# Substitutions in a minibinder against a bacterial TfoX/Sxy family protein

The binder covers a largely nonpolar surface of its target, a bacterial TfoX/Sxy family protein, where several strands and their loops lie beside a helical region.

Target sequence: MSPARAMFGGYGLYRHDIFFGIIHKGRLYFKTDRITAARYRDRGMKPFKPSAAQTLKNYYEVPVEVLEVADELTAWASQATQR

Starting binder, 68 residues: MDKEKILKIMEKALKAAENDEEGMKKFASYLAKLLGVDNPEIIYEIFKEIDSKQRKRILRVFIIVFPP

A model of the two together, with the target as the first chain:
């Protein structure tokens, strides 16, 4: 099973067939719900916008400080891969 | 095995491979095998399009998030 597929001019990331993230123009986005999105917004992150006309409100850019700390990355990724 | 140990090994392999297209293709193949994925070309394409700092971060995602 492929962990990645081309989409939106970037790549969609899958774990156990769950679409949990997007890499687009060097930025990484994770799937969110209405509750978890607040954690991203509190860090100043914005939703994924692949074009001027399209915004995917349930995917937010992952803060760099999360990406660089293994325990943080594990926790945030776990939320993104659970649905 | 220990994810921190695996990550250190893979970060060294990535750094050694970064300035050579053949090296990056071999790295992508090795990472695909480690993750149990069947298409190393898409891993290569992902890493090819991002800079060295972001490559380390994306590698962390692959090592920490993808393994069973």
């Amino acid at each position: 099973m492929s962990p990645a597929r081309a989409m939106f001019g970037g790549y969609g990331l899958y774990r156990h067939d769950i679409f949990f993230g997007i890499i687009h123009k060097g930025r990484l986005y994770f799937k969110t719900d209405r509750i978890t999105a607040a954690r991203y917004r509190d860090r100043g992150m914005k939703p994924f916008k692949p074009s001027a006309a399209q915004t995917l409100k349930n995917y937010y850019e992952v803060p760099v400080e999360v990406l660089e700390v293994a325990d943080e990355l594990t926790a945030w990724a776990s939320q993104a891969t659970q649905r | 095995m220990d994810k921190e140990k695996i990550l250190k090994i893979m970060e060294k392999a990535l750094k050694a491979a970064e300035n050579d297209e053949e090296g990056m293709k071999k790295f992508a193949s090795y990472l695909a095998k480690l993750l149990g994925v069947d298409n190393p070309e898409i891993i290569y394409e992902i890493f090819k399009e991002i800079d060295s700092k972001q490559r380390k971060r994306i590698l962390r995602v692959f090592i920490i998030v993808f393994p069973p």

The binder's helix 3 lies against target Ala4, Arg5 and Tyr11. Its helix 4 covers strand residues Phe20, Ile23 and Leu28 and the target's helical stretch from Val64 to Thr74. Every structure and binding effect here comes from a computational prediction, not a measurement.

Substitutions are always in the binder. Each design is built on and compared with the current lead, initially the starting binder.

## Design 1: I58L

Ile58, in helix 4, rests against target Ile23 and Leu28. In this binder, I58L reduces predicted binding. Leucine keeps Ile23 but loses Leu28, suggesting that side-chain shape matters here even at equal size.

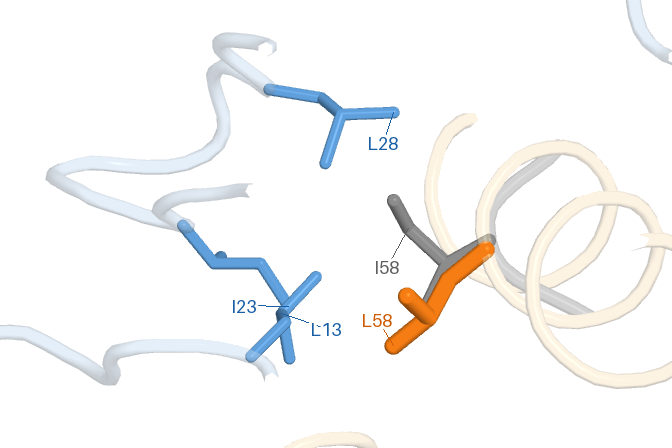
I58L beside target Leu13, Ile23 and Leu28, with the old side chain gray, the new one orange and target residues blue. These views use one predicted model apiece and draw its polar contacts as dashes; some don't hold up in repeat predictions, and the text doesn't count them.

## Design 2: I46F and R57H

Ile46, in helix 3, contacts target Tyr11. Arg57, in helix 4, lies along target Val64, Leu67 and Glu68 and forms a salt bridge with the last. The binder bearing both substitutions falls far below the current lead in predicted binding.

Phe46 still meets Tyr11, but the shorter, mostly neutral His57 loses Val64 and the salt bridge. Binder Gln54 also loses its hydrogen bond to the target's Gly26 backbone. Either substitution could be responsible.

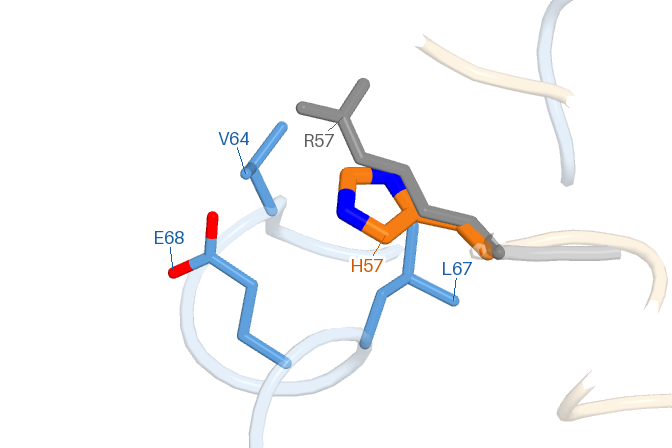
R57H beside target Val64, Leu67 and Glu68.

## Design 3: D38T and R57F

Loop residue Asp38 has no steady target contact, while Arg57 holds the salt bridge. In the predicted comparison, the advantage goes to the current lead. Thr38 stays off the target, and Phe57 touches Leu67 and Glu68 without reaching Val64 or pairing charges. That loss is a plausible cause, though it is not isolated.

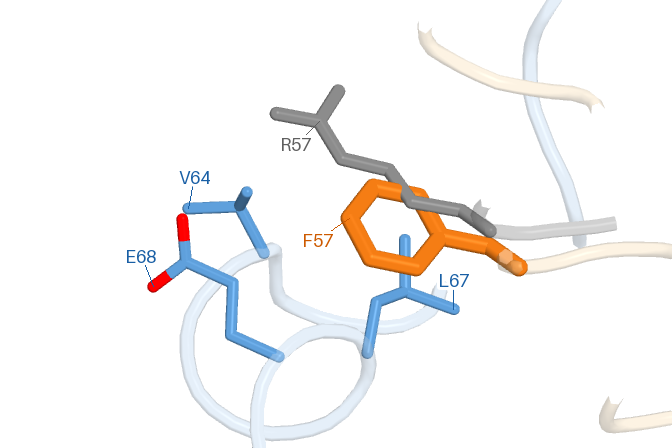
R57F beside target Val64, Leu67 and Glu68.

## Design 4: V37I, E45A, I46F and F66N

Loop residue Val37 touches target Pro3. In helix 3, Glu45 grazes target Tyr11 and Ile46 rests on it. Phe66, at the end of helix 4, contacts target Pro3, Tyr14 and Phe20. Predicted binding of this mutant is greatly diminished, and the model cannot place it reliably. Polar asparagine may suit that nonpolar patch poorly, but the other substitutions could contribute.

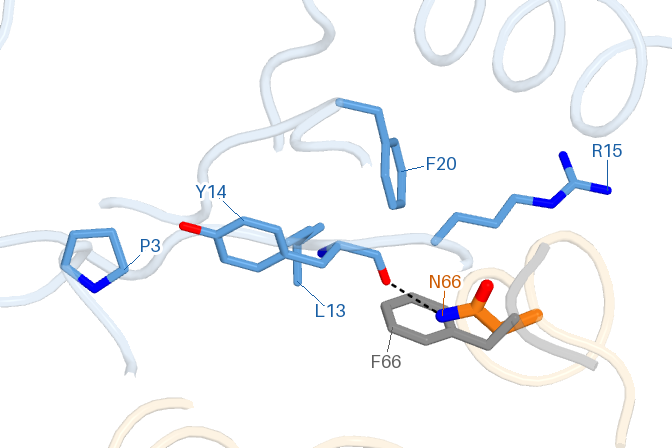
F66N beside target Pro3, Leu13, Tyr14, Arg15 and Phe20.

## Design 5: Q54D, I58L, F62N and F66D

All four sit in helix 4. Gln54 hydrogen-bonds to the target's Gly26 backbone, Ile58 covers Ile23 and Leu28, Phe62 brushes Leu13, and Phe66 meets Pro3, Tyr14 and Phe20. Versus the current lead, the variant is predicted to bind far worse, with no dependable docked arrangement. Trading aromatic rings for polar or charged groups probably strips nonpolar surface from the helix, and I58L is already unfavorable alone.

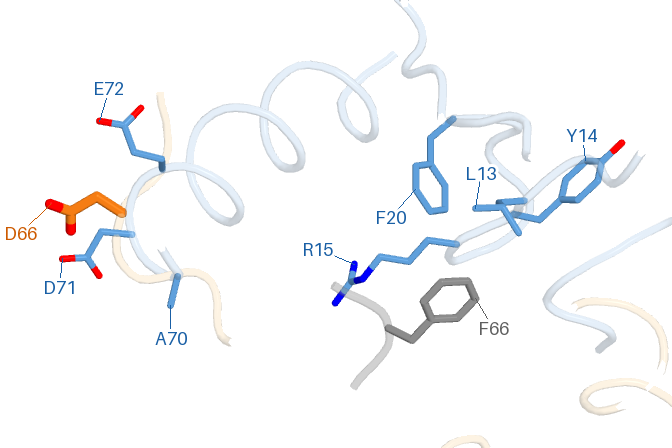
F66D, laid onto the earlier design's pose, with target Leu13, Tyr14, Arg15, Phe20, Ala70, Asp71 and Glu72.

## Design 6: R57K and I58V

These neighbors span the target's helical region (Val64, Leu67, Glu68) and strands (Ile23, Leu28), respectively. With both substitutions in place, the modelled binder appears to underperform the current lead. Lys57 retains only Leu67 and forms no salt bridge despite its charge, while the smaller Val58 retains only Ile23. Both seem to offer less reach than their sites favor.

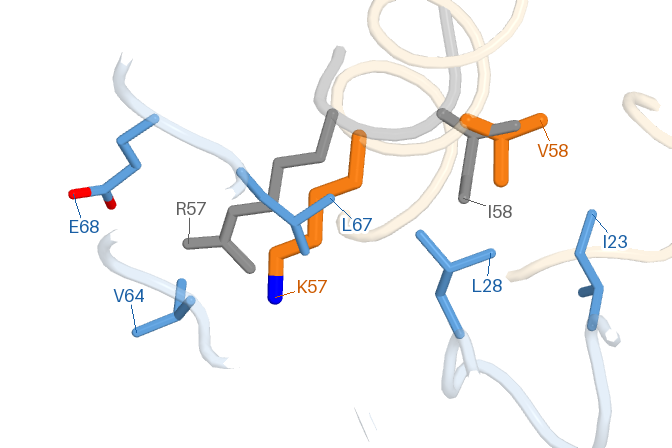
R57K and I58V beside target Ile23, Leu28, Val64, Leu67 and Glu68.

## Design 7: R57N

Here Arg57, with its contacts to target Val64, Leu67 and Glu68, changes alone. R57N sharply reduces predicted binding. Asparagine reaches only Leu67, and binder Ile64 loses target Ala70 and Leu73. A new hydrogen bond from binder Glu49 to the target's Lys25 backbone does not compensate. Arginine's long side chain may help seat helix 4.

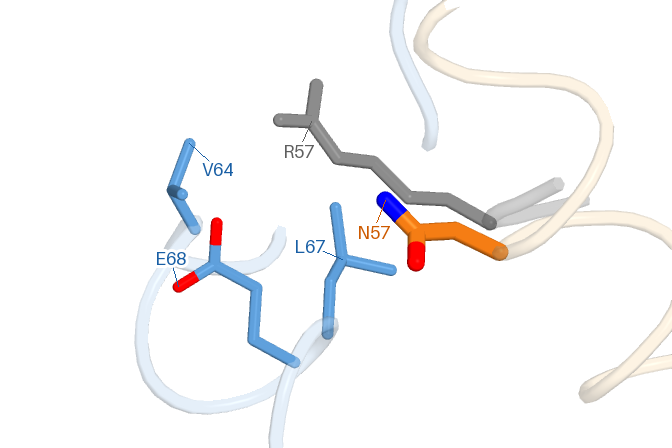
R57N beside target Val64, Leu67 and Glu68.

## Design 8: R60V

Arg60, in helix 4, only skims target Leu67, Glu68, Ala70 and Leu73. The binder bearing R60V is predicted to fall well short of the current lead, and its position on the target becomes uncertain. Such light contacts do not explain the drop. Valine may miss arginine's charge near Glu68, or its branched shape may strain the helix.

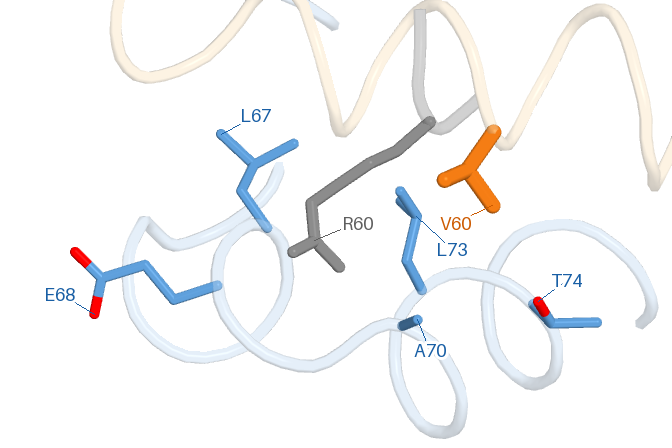
R60V beside target Leu67, Glu68, Ala70, Leu73 and Thr74.

## Design 9: I46V

Ile46 sits against target Tyr11. For predicted binding, I46V versus the current lead is roughly a tie. Valine keeps the contact, so the extra carbon of isoleucine seems dispensable. The lead is unchanged.

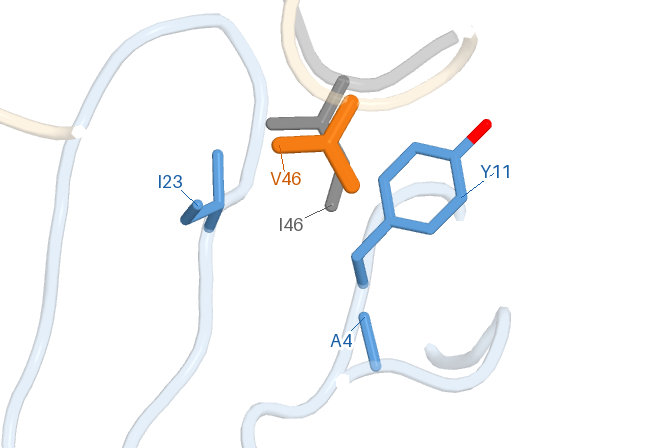
I46V beside target Ala4, Tyr11 and Ile23.

## Design 10: E45D

Glu45 lies at the fringe of target Tyr11. In mutant E45D, predicted binding is essentially preserved. Aspartate keeps the charge and the glancing contact, which probably explains the tolerance. The substitution is not kept.

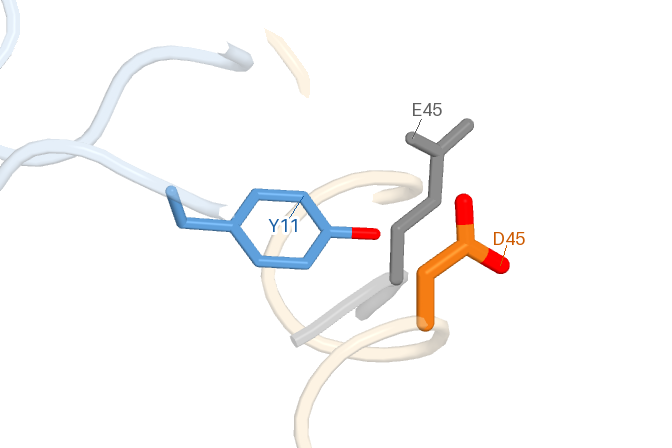
E45D beside target Tyr11.

## Design 11: F66L

Phe66 contacts target Pro3, Tyr14 and Phe20. Versus the current lead, F66L is predicted to bind far better, and it becomes the new lead.

Leu66 keeps Pro3 and Phe20 and releases Tyr14. Binder Arg57 trades Val64 and its Glu68 salt bridge for contact with Leu73 and a hydrogen bond to the Leu67 backbone, so that salt bridge is evidently not essential. A smaller side chain that remains nonpolar may let helix 4 settle more comfortably.

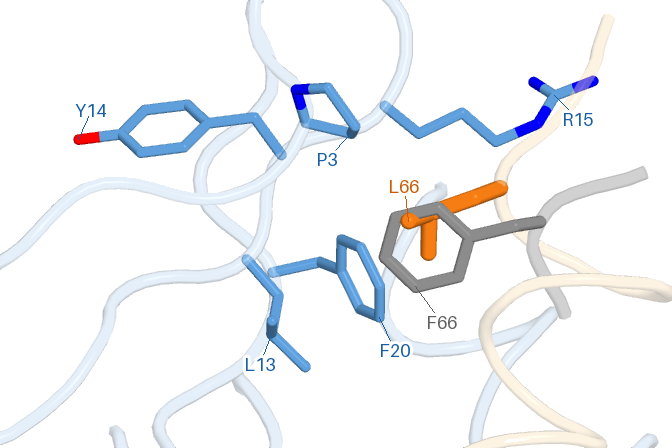
F66L beside target Pro3, Leu13, Tyr14, Arg15 and Phe20.

## Design 12: I50A and K56I

Loop residue Ile50 lightly touches target Ile23 and Gly26, and Lys56 in helix 4 has no steady target contact. With both substitutions in place, the modelled binder appears to outbind the current lead, and both carry forward.

Ala50 only brushes Gly26, and Ile56 stays off the target. Binder Ile46 now reaches Ile23 and Asp38 meets Ser2, although Gln54 and Arg57 lose their hydrogen bonds to the target backbone. Less bulk at 50 may let helix 3 approach, but the two effects are not separated.

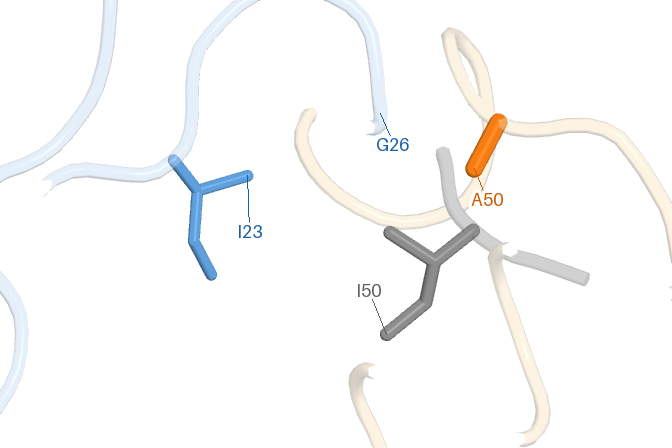
I50A beside target Ile23 and Gly26.

## Design 13: I42V, E49L, R60I and V65A

In helix 3, Ile42 contacts target Ala4 and Tyr11, and Glu49 grazes Lys25 and Gly26. In helix 4, Arg60 now hydrogen-bonds to the backbone of target Leu67 and Glu68, while Val65 covers Phe20, Leu73 and Ala77 and makes a backbone hydrogen bond to Arg15.

Together the substitutions greatly reduce predicted binding and leave no trustworthy model of the complex. Isoleucine cannot make arginine's side-chain hydrogen bonds, and Val42 and Ala65 offer less nonpolar surface. Any of these could contribute.

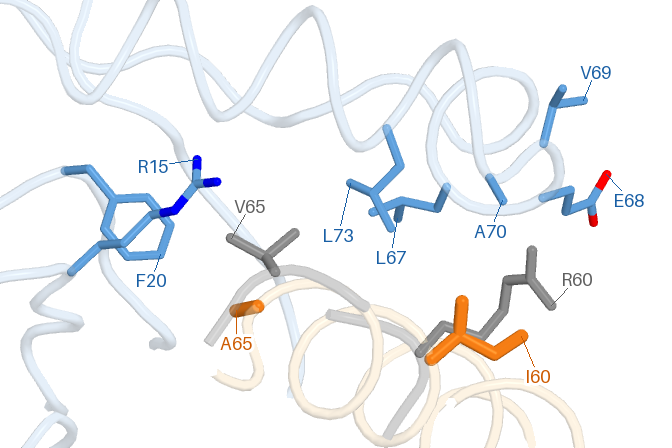
R60I and V65A, laid onto the earlier design's pose, with target Arg15, Phe20, Leu67, Glu68, Val69, Ala70 and Leu73.

## Design 14: V61I

Val61, in helix 4, sits between target Leu28 and Leu73. The binder bearing V61I underperforms the current lead in the prediction. Isoleucine keeps both contacts and adds Phe30 and Leu67, while binder Asp38 loses Ser2. The added contacts do not explain the decline, though the larger residue may crowd an already filled site.

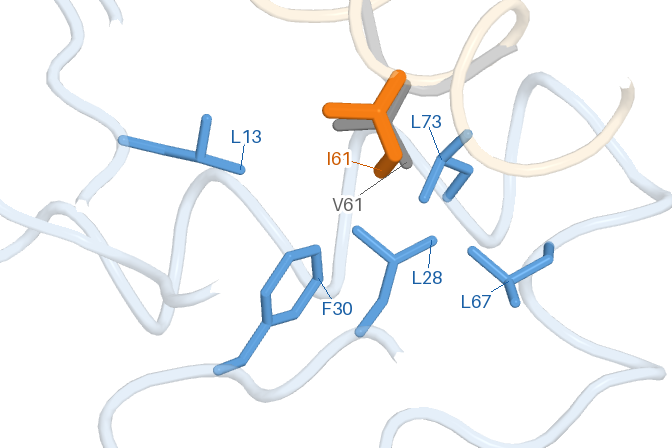
V61I beside target Leu13, Leu28, Phe30, Leu67 and Leu73.

## Design 15: I64Y

Binder Ile64, in helix 4, rests on target Ala70 and Leu73. Between I64Y and the current lead, predicted binding is about even. Tyrosine touches the same residues, suggesting room for a ring but little gain from it. The lead stays as it is.

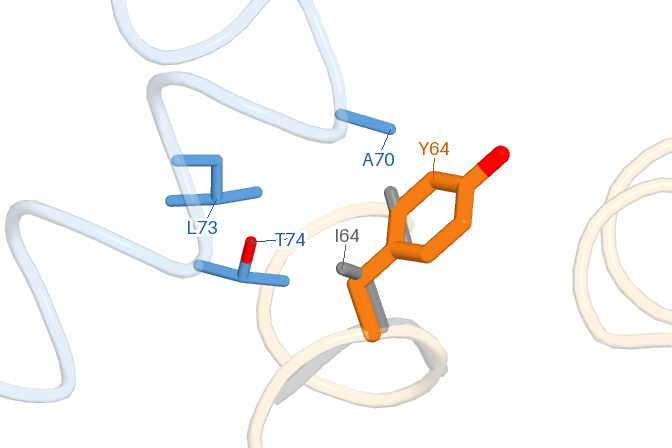
I64Y beside target Ala70, Leu73 and Thr74.

## Design 16: I9E, N39D, I64Y and P67M

Ile9 in helix 1 and loop residue Asn39 have no steady target contact. Ile64 meets target Ala70 and Leu73, and Pro67, just past helix 4, brushes target Arg15 and His16. Predicted binding of this mutant is enhanced, and it becomes the lead.

Tyr64 keeps the same partners, while Glu9, Asp39 and Met67 make no lasting target contact. Since I64Y alone is neutral, the gain probably involves the other substitutions, but the contacts do not show how.

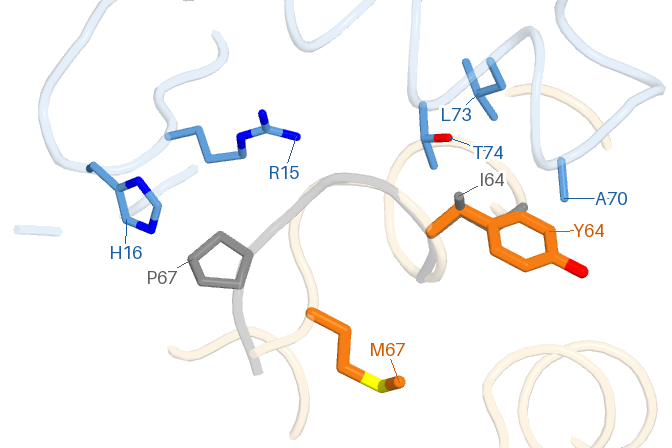
I64Y and P67M beside target Arg15, His16, Ala70, Leu73 and Thr74.

## The resulting binder

Design 16 is the best overall, carrying I9E, N39D, I50A, K56I, I64Y, F66L and P67M. It is predicted to bind far better than the starting binder, with a confidently modelled interface.

Final sequence: MDKEKILKEMEKALKAAENDEEGMKKFASYLAKLLGVDDPEIIYEIFKEADSKQRIRILRVFIYVLMP

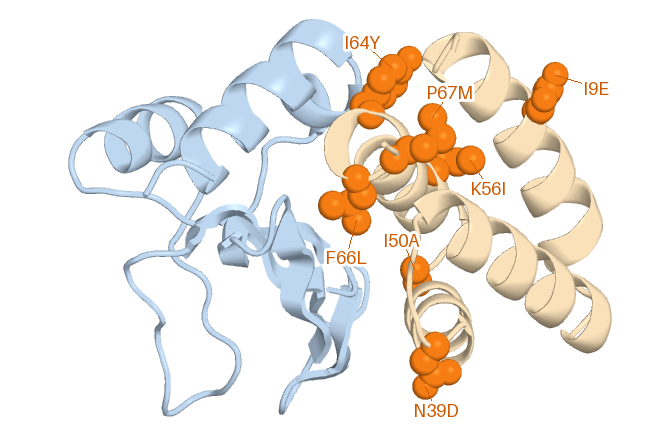
The final complex, with the target pale blue, the binder pale orange and side chains that differ from the start as orange spheres.

## What this target wants from a binder

The predictions favor a helix presenting closely fitted aliphatic side chains: Ile58 on target Ile23 and Leu28, Val61 between Leu28 and Leu73, Val65 on Phe20, Leu73 and Ala77, and Leu66 on Pro3 and Phe20. Leucine at 66 gives the clearest single gain. Position 64 accepts isoleucine or tyrosine. On the neighboring helix, Ile42 and either isoleucine or valine at 46 cover target Tyr11.

They also favor arginine at 57 and 60. Arg57 lies along target Val64 and Leu67, and Arg60 hydrogen-bonds to the backbone of Leu67 and Glu68. Positive charge alone may not suffice, since the lysine variant at 57 also loses contacts.

The predictions argue against replacing either arginine, using leucine at 58 or enlarging Val61. Polar residues at 66 and phenylalanine at 46 also look risky, although they appear only alongside other substitutions.